The target is a heme-binding protein from the Terrabacteria group, possibly just one domain of it: MAKYETPRFQVVKKDGAFQIRHYQGFSTTAVREDQFSGNRGFGVLFGYISGQNQDKEKIAMTVPVINELEKGRMSMEFIVPSKYQEHIPGPLNPNIEIKHYPPHHAAVLIFSGGVNPDKIQLQVDKLSDRLMDMNIQPKGPFRLARYNSPFSIPKFRHNEIIVEVDWPETT

The starting design is a minibinder of 80 residues: NSMYEALLFFLEVVEDIEDFEESEETYEEFIRMIEKHAEKKGRELEVTEKDRQLIEYVLFLFDDKEEVKEVIKELMKYYQ

Predicted structure:
Amino acid sequence: MAKYETPRFQVVKKDGAFQIRHYQGFSTTAVREDQFSGNRGFGVLFGYISGQNQDKEKIAMTVPVINELEKGRMSMEFIVPSKYQEHIPGPLNPNIEIKHYPPHHAAVLIFSGGVNPDKIQLQVDKLSDRLMDMNIQPKGPFRLARYNSPFSIPKFRHNEIIVEVDWPETT
Amino acid sequence: NSMYEALLFFLEVVEDIEDFEESEETYEEFIRMIEKHAEKKGRELEVTEKDRQLIEYVLFLFDDKEEVKEVIKELMKYYQ
């Protein structure tokens, strides 16, 4: 299995599939899509990392691949490798946005297998309910994060629902 | 050898798999299926590391046969 760079974080709380993480900062390239499937966003972002950028730079693939979840909309985001921290090649496609995530805390719920709208919503609800019980307020949209697997099928995938939170300011 | 040709044979292999969502092939086994399919068509396909990474990306991101086929077709237009 190929190794892919992933954002750095520390686990500051863990309870089974639930975690609180402190992420170091990272950036993404993002495309918005009107459909949950996300098919158009993938091609656009893959074009960018393949050299369709102002520098004609071939950029290594990373994990996770992120979908920002909003009512009726889903955007796809690729993590920018940390080597471009000082200069991210500018996109040529106007539908690509560069997003910057400063250091932050996030609540995470880990789950496996394939994803579909009902399963994703179930996991979002579980994470949201857990945070409500802990008196922690989500700080922005929920995200789906999907990681590579040695297997070609959904059964063995590692997936996460992620949302930014304040921590420990909510204690 | 081009990314387009690798994608074409990837699509054809996906189309041929009846129980795509139930199959338990490793990533490496899937790549070998693509290479073997190309050989049967009389083509010498060199699957580069970049091609392998793209194929892996598609396979872990998308959950069903029709979704995977749609993504491959979109990518083929990009590399045409």
């Amino acid at each position: 299995m190929a190794k892919y760079e992933t954002p750095r974080f520390q686990v500051v709380k863990k309870d089974g599939a639930f975690q609180i993480r402190h992420y170091q900062g990272f950036s993404t390239t993002a495309v918005r899509e009107d459909q949950f499937s996300g098919n158009r966003g993938f091609g656009v972002l893959f074009g960018y990392i393949s050299g369709q950028n102002q520098d004609k730079e071939k950029i290594a693939m990373t994990v996770p691949v992120i979908n920002e979840l909003e009512k009726g909309r889903m955007s796809m985001e690729f993590i920018v490798p940390s080597k471009y921290q000082e200069h991210i090649p500018g996109p040529l496609n106007p539908n690509i946005e560069i997003k910057h995530y400063p250091p932050h805390h996030a609540a995470v719920l880990i789950f496996s297998g394939g994803v579909n709208p009902d399963k994703i919503q179930l996991q979002v609800d579980k994470l949201s309910d857990r945070l409500m019980d802990m008196n922690i307020q989500p700080k922005g949209p929920f995200r789906l994060a999907r990681y590579n697997s040695p297997f070609s099928i959904p059964k063995f995938r590692h997936n996460e629902i992620i949302v930014e939170v304040d921590w420990p300011e909510t204690t | 050898n081009s990314m387009y040709e690798a994608l074409l044979f990837f699509l054809e292999v996906v189309e041929d798999i009846e129980d795509f969502e139930e199959s338990e092939e490793t990533y490496e086994e899937f790549i070998r299926m693509i290479e073997k399919h190309a050989e049967k068509k009389g083509r010498e396909l060199e699957v580069t590391e970049k091609d392998r990474q793209l194929i892996e990306y598609v396979l872990f991101l998308f959950d069903d046969k029709e979704e995977v086929k749609e993504v491959i077709k979109e990518l083929m237009k990009y590399y045409q």

The site on the target includes a helical face bearing Phe42 and Phe46, strands carrying Val65 and Arg146, and loops holding Met61, Val115, Ser152 and Arg157. The binder meets it mainly with its third and fourth helices and nearby loops. All structures and binding outcomes here come from computation, not measurement. Substitutions are always in the binder, and each mutant is built on and compared with the running best, initially the starting design.

## Mutant 1

Binder Phe62, in a loop, touches target Phe42 and hydrogen-bonds through the backbone to Arg157. Tyr79, in the fourth helix, rests on target Phe46. Is Phe62 to Tyr with Tyr79 to Trp harmful or helpful to the complex?

Harmful, by prediction. No reliable pose emerges. Both side chains grow, so crowding is possible, but neither can be singled out.

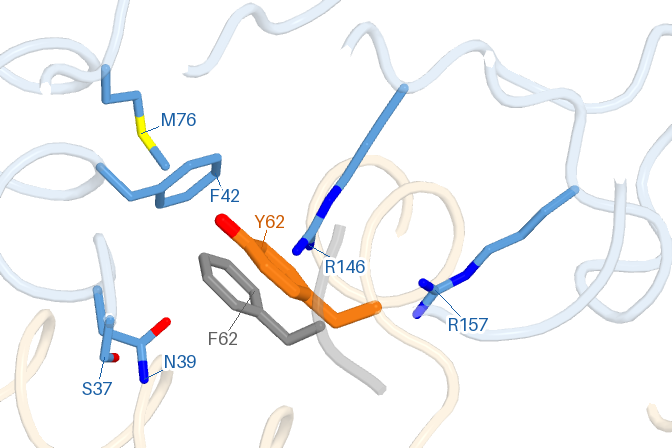
Phe62 to Tyr near target Phe42 and Arg157, with the old side chain gray, the new one orange and target residues blue. The close-ups each come from a single predicted structure, whose polar contacts are dashed; the text goes by what most predictions agree on, which may be fewer bonds.

## Mutant 2

Binder loop residue Glu24 forms a salt bridge with target Lys155. In the fourth helix, Glu74 grazes target Asn39 and Leu75 lies against Phe42. What's the verdict on Glu24 to Leu, Glu74 to Leu and Leu75 to Asp?

Very unfavorable: predicted binding is much weaker, with no dependable pose. Burying a carboxylate against a phenyl ring is costly, which makes Asp75 a suspect.

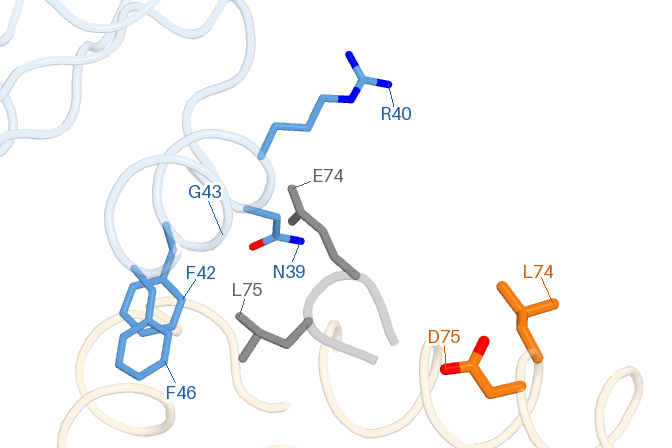
Leu75 to Asp and Glu74 to Leu, overlaid on the earlier design's pose near target Asn39 and Phe42.

## Mutant 3

Binder Glu24 pairs with target Lys155, Phe62 meets Phe42 and Arg157, and Tyr79 meets Phe46. Should I prioritize Glu24 to Trp, Phe62 to Leu and Tyr79 to Val?

No; predicted binding falls. Trp24 trades the salt bridge for contact with target Ser152, Leu62 only brushes Arg146, and Val79 hardly reaches Phe46. New packing elsewhere apparently fails to make up for these losses.

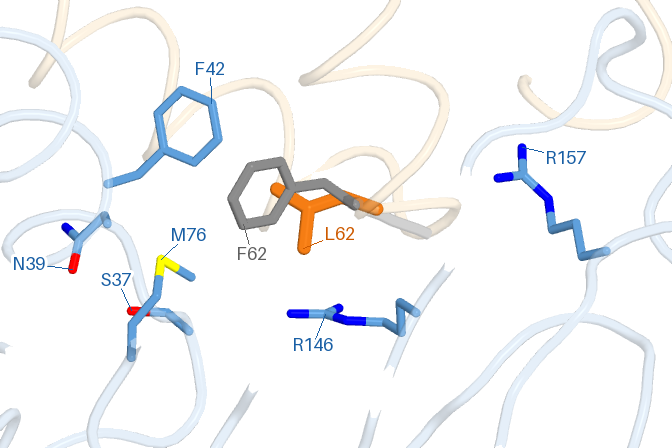
Phe62 to Leu near target Phe42, Arg146 and Arg157.

## Mutant 4

Binder Leu61, in the third helix, sits against target Phe42, Val65 and Arg146, while Val71, in the fourth, touches Asn39 and Phe42. Is the interaction likely to be reinforced by Leu61 to Gly and Val71 to Ile?

No, it is predicted to be badly undermined, and the placement becomes uncertain. Glycine removes a hydrophobic side chain and destabilizes helices, so it is the likelier cause.

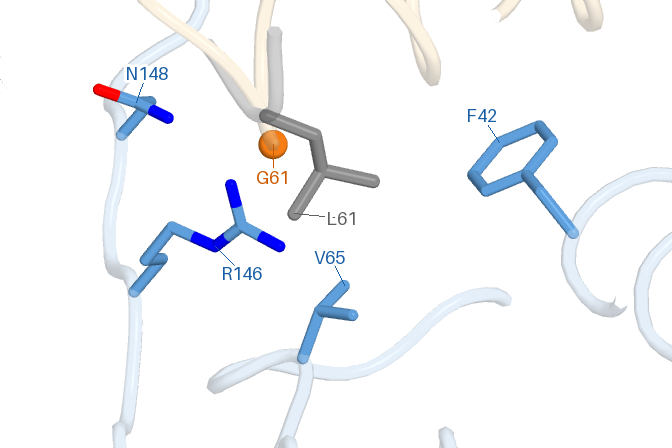
Leu61 to Gly near target Phe42, Val65 and Arg146.

## Mutant 5

Binder Leu54, in the third helix, contacts target Phe42 and Phe46, and Glu74 just reaches Asn39. If we make Leu54 to Tyr and Glu74 to Asp, do we lose affinity?

Yes, predicted affinity falls sharply, and no trustworthy pose remains. Tyrosine may be too bulky for leucine's place against the target rings, though aspartate also suits a helix poorly.

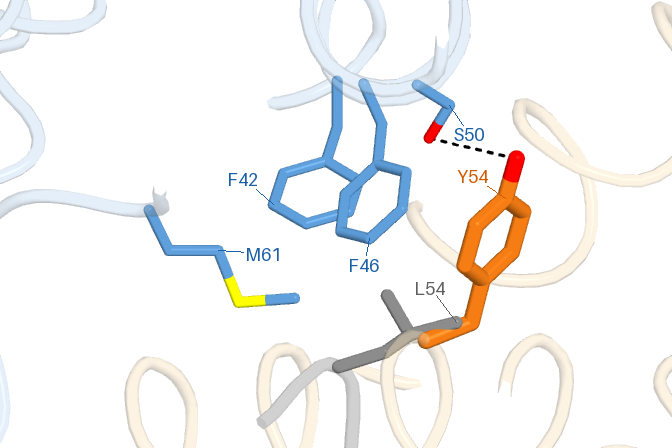
Leu54 to Tyr near target Phe42 and Phe46.

## Mutant 6

Binder Phe60, in the third helix, packs against target Val63, Val65, Tyr147 and Asn148. Both it and Phe62, which touches target Phe42, make backbone hydrogen bonds with Arg157. Is Phe60 to Leu with Phe62 to Tyr harmful or helpful?

Harmful, in the model. Leu60 retains only target Asn148, Tyr62 skims its neighbors, and the bonds from both positions to Arg157 disappear. The end of the helix seems less well seated.

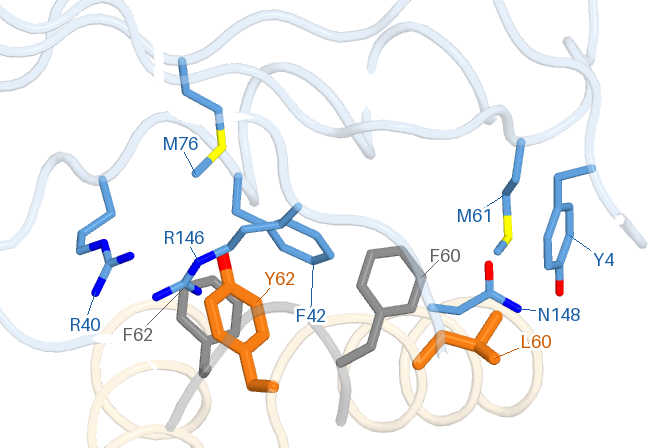
Phe60 to Leu and Phe62 to Tyr near target Phe42, Arg146 and Asn148.

## Mutant 7

Binder Phe60 lies among target Val63, Val65, Tyr147 and Asn148, while Glu74 has little contact with Asn39. What's the verdict on Phe60 to Ile with Glu74 to Tyr?

Favorable: predicted binding is stronger, and this becomes the running best. Ile60 packs against target Arg146, Tyr147 and Asn148 and keeps the Arg157 backbone bond. Tyr74 lies on target Asn39 and Arg40, plausibly because a flat ring suits their planar side-chain groups. Either substitution could supply the gain.

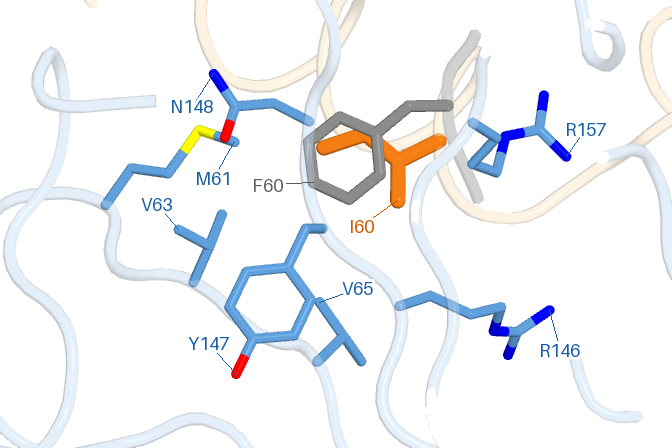
Phe60 to Ile near target Arg146, Tyr147 and Asn148.

## Mutant 8

Binder loop residue Glu22 grazes target Ile153. Asp63, in another loop, touches target Gly114, hydrogen-bonds to the Val115 backbone and forms a salt bridge with Arg157. Tyr74 covers target Asn39 and Arg40. Should I prioritize Glu22 to Asn, Asp63 to Ala and Tyr74 to Met?

No; binding is expected to fall. Asn22 stays peripheral, Ala63 keeps only target Gly114, and Met74 only Arg40. Losing the aspartate's polar bonds probably contributes.

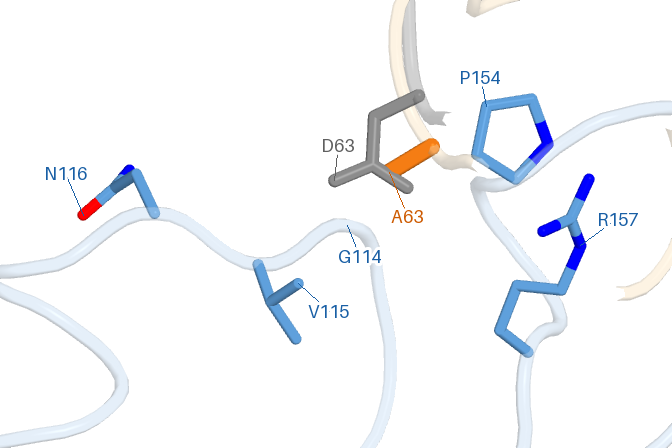
Asp63 to Ala near target Gly114, Val115 and Arg157.

## Mutant 9

Binder Glu24 now rests on target Phe156, Leu54 on Phe42 and Phe46, and Leu75 on Phe42. Are Glu24 to Asp, Leu54 to Gln and Leu75 to Ala likely to reinforce the interaction?

No, the model has it greatly weakened. Asp24 gains a salt bridge with target Lys155, but Gln54 brings a polar amide against the rings and Ala75 loses steady contact. Poorer hydrophobic cover of target Phe42 is a likely reason.

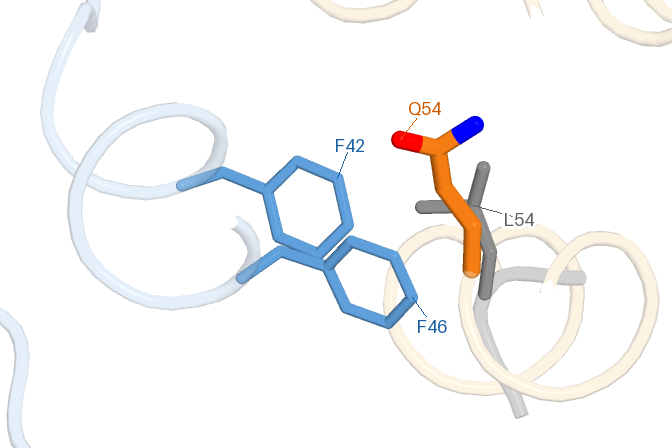
Leu54 to Gln near target Phe42 and Phe46.

## Mutant 10

Binder Glu56, in the third helix, pairs with target Lys3, hydrogen-bonds to Tyr4 and touches Met61. Ile60 lies along target Arg146 to Asn148, and Tyr78, in the fourth helix, touches Gly43 and hydrogen-bonds to Gln52. If we make Glu56 to Asp, Ile60 to Lys and Tyr78 to Asn, do we lose affinity?

Yes, the predicted loss is large. The shorter Asp56 misses target Lys3, and Asn78 makes no lasting contact. Lys60 packs only against target Asn148 and brings positive charge near arginines. All could contribute.

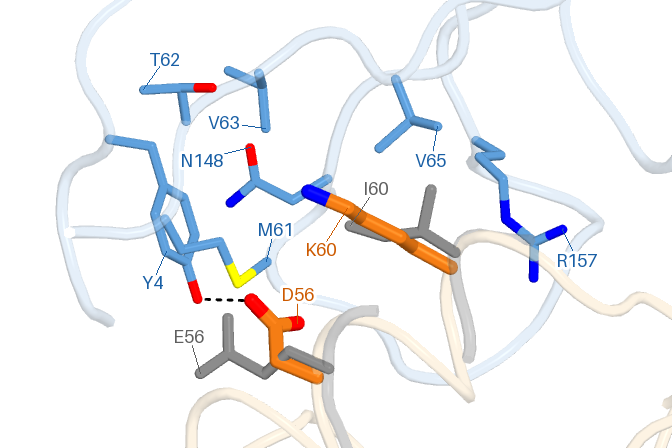
Ile60 to Lys and Glu56 to Asp near target Tyr4, Asn148 and Arg157.

## Mutant 11

Binder Glu56 engages target Lys3 and Tyr4, nearby Val58 touches Phe42, and Tyr78 meets Gly43 and Gln52. Are Glu56 to Phe, Val58 to Trp and Tyr78 to Val harmful or helpful?

Very harmful, by prediction, with no convincing pose. Phenylalanine cannot make the salt bridge, tryptophan may crowd target Phe42, and valine has little reach, but their effects cannot be separated.

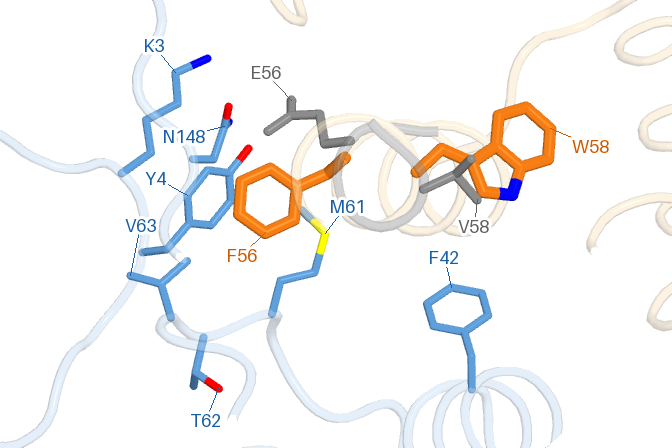
Glu56 to Phe and Val58 to Trp near target Lys3, Tyr4 and Phe42.

## Mutant 12

Binder Asp63 bonds with target Val115 and Arg157, and Tyr78 hydrogen-bonds to Gln52. What's the verdict on Asp63 to Glu with Tyr78 to Phe?

Unfavorable: computed binding is weaker. Glu63 keeps the bond to the target's Val115 backbone but loses the Arg157 salt bridge, suggesting that length matters as well as charge. Phe78 still touches target Gly43 but has no hydroxyl for Gln52.

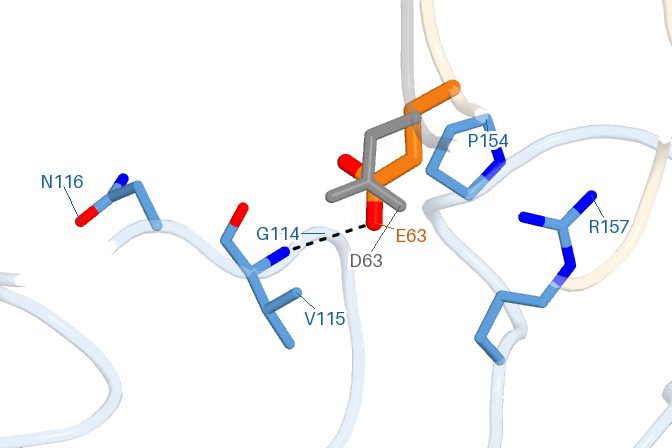
Asp63 to Glu near target Val115, Pro154 and Arg157.

## Mutant 13

Binder Lys50, in the third helix, hydrogen-bonds to the backbone of target Ile49 and Ile59 and touches Ser50. Phe62 now only brushes target Asn39 and Arg157. Should I prioritize Lys50 to Met with Phe62 to Asn?

Yes; predicted binding rises, making this the running best. Met50 packs against target Phe46, Ile49 and Ser50, and Asn62 restores a backbone bond with Arg157. Methionine may suit this largely nonpolar patch, which has target Lys58 nearby, while asparagine may favor the loop's turn. Neither is tested alone.

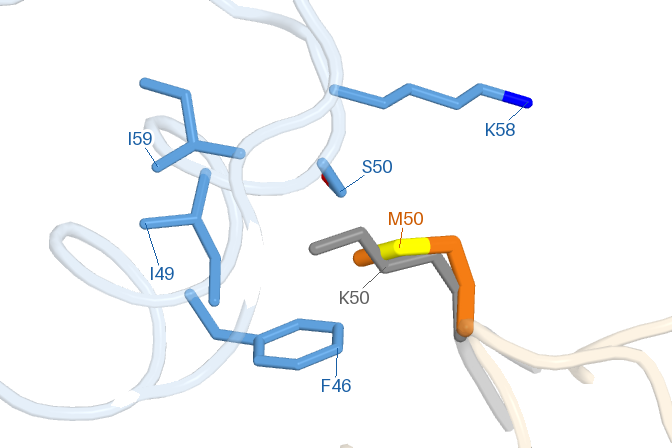
Lys50 to Met near target Phe46, Ile49 and Lys58.

## Mutant 14

Binder Met3, in the first helix, touches target Phe46. Leu61 packs against target Phe42, Val65 and Arg146, with a backbone bond to the last. Is the interaction likely to be reinforced by Met3 to Arg and Leu61 to Thr?

No, it is expected to be severely undermined. Arg3 switches to a hydrogen bond with target Ser50. Thr61 keeps the backbone bond and touches target Phe42, Val65 and Met76, so the contacts hardly explain the drop. A small polar side chain may fill this hydrophobic spot poorly.

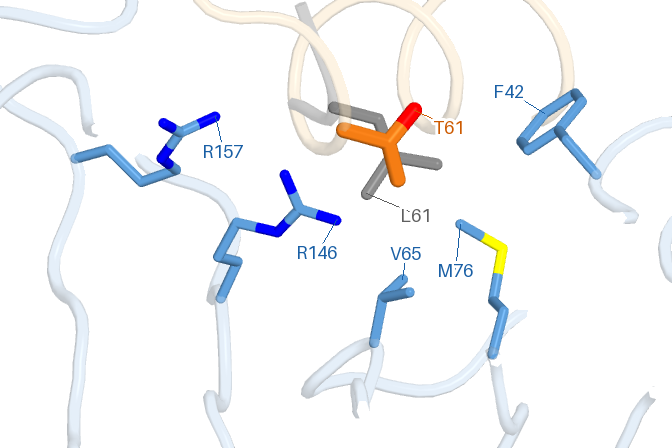
Leu61 to Thr near target Phe42, Val65 and Met76.

## Mutant 15

Binder Met3 rests on target Phe46, and loop residue Glu25 holds Ser152 through backbone hydrogen bonds. If we make Met3 to Arg and Glu25 to Tyr, do we lose affinity?

No, predicted affinity is about the same, and the running best stands. Arg3 again bonds to target Ser50, and Tyr25 keeps the Ser152 bonds, which need no particular side chain. Since Arg3 appears tolerated, Leu61 to Thr probably caused the previous loss.

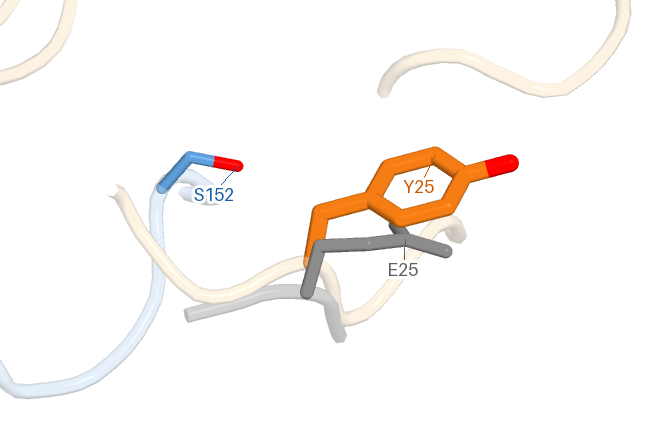
Glu25 to Tyr near target Ser152.

## Mutant 16

Binder Glu25 bonds to target Ser152, and Tyr74 covers Asn39 and Arg40. Tyr57, in the third helix, contacts target Phe42, Phe46, Ile49, Met61, Val65 and Phe78. Are Glu25 to Tyr, Tyr57 to Leu and Tyr74 to Phe harmful or helpful?

Helpful, by prediction, and all three enter the running best. Tyr25 and Phe74 keep their partners, while Leu57 retains target Phe42, Phe46 and Met61. Binder Tyr79 gains contact with target Phe46 and a hydrogen bond to the Gly43 backbone. Tyr25 looked neutral before, which points toward position 57 or 74; the smaller leucine may let the helices settle better.

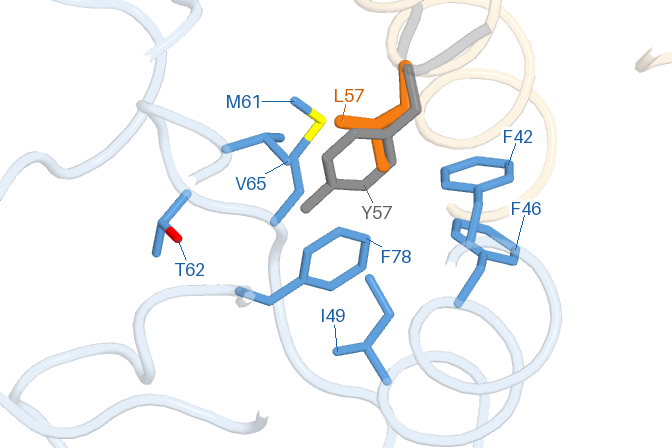
Tyr57 to Leu near target Phe42, Phe46 and Met61.

## Mutant 17

Binder Leu61 sits among target Phe42, Val65, Met76 and Arg146. Asp63 bonds with target Val115 and Arg157, and Leu75 touches Phe42. What's the verdict on Leu61 to Trp, Asp63 to Val and Leu75 to Gln?

Strongly unfavorable: predicted binding is far weaker, without a reliable pose. Tryptophan may overfill its space, valine cannot replace the carboxylate, and glutamine puts polarity against a hydrophobic ring.

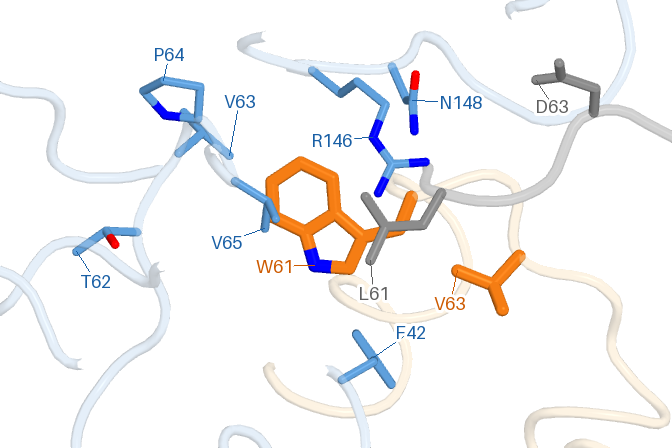
Leu61 to Trp and Asp63 to Val near target Phe42, Val65 and Arg146.

## Mutant 18

Binder Ile60 packs against target Arg146 and Asn148, and Phe74 against Asn39 and Arg40. Should I prioritize Ile60 to Ala with Phe74 to Trp?

No; predicted binding falls steeply. Ala60 keeps the backbone bond with target Arg157 but loses Arg146, possibly leaving a gap. Trp74 adds target Gly43, yet binder Val71 loses Asn39, so the larger ring may also disturb the fit.

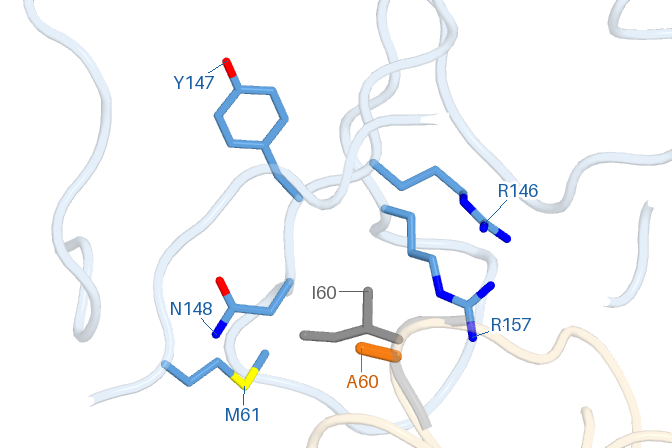
Ile60 to Ala near target Arg146, Asn148 and Arg157.

## What the target wants

The overall best is mutant 16, with a confidently modelled interface and far better predicted binding than the start. It carries Glu25 to Tyr, Lys50 to Met, Tyr57 to Leu, Phe60 to Ile, Phe62 to Asn and Glu74 to Phe: NSMYEALLFFLEVVEDIEDFEESEYTYEEFIRMIEKHAEKKGRELEVTEMDRQLIELVLILNDDKEEVKEVIKFLMKYYQ

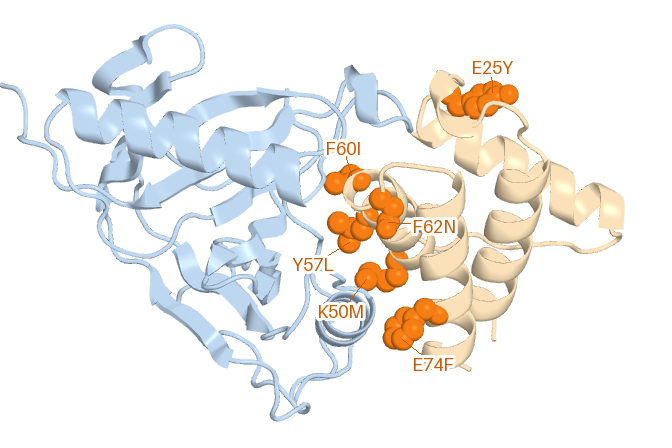
The final complex, with the target pale blue, the binder pale orange and side chains that differ from the start as orange spheres.

The predictions favor medium-sized hydrophobic side chains around target Phe42 and Phe46: binder Met50, Leu54, Leu57, Val58, Leu61 and Leu75. They also favor isoleucine at binder position 60, against target Arg146 and Asn148, and phenylalanine or tyrosine at 74, over Asn39 and Arg40. Binder Tyr78 and Tyr79 extend the cover along the target helix.

Around this core, the favored polar residues are binder Glu56 for target Lys3 and Tyr4, and Asp63 for Val115 and Arg157. Backbone bonds tie binder Leu59, Ile60 and Asn62 to target Arg157, and binder position 25 to Ser152. Binder positions 3 and 25 appear tolerant.

Because substitutions come in groups, individual preferences remain inferences. Even so, the predictions argue against tiny, polar or oversized replacements for binder Leu54, Ile60, Leu61 and Leu75, and against changing the charge or reach of Glu56 and Asp63.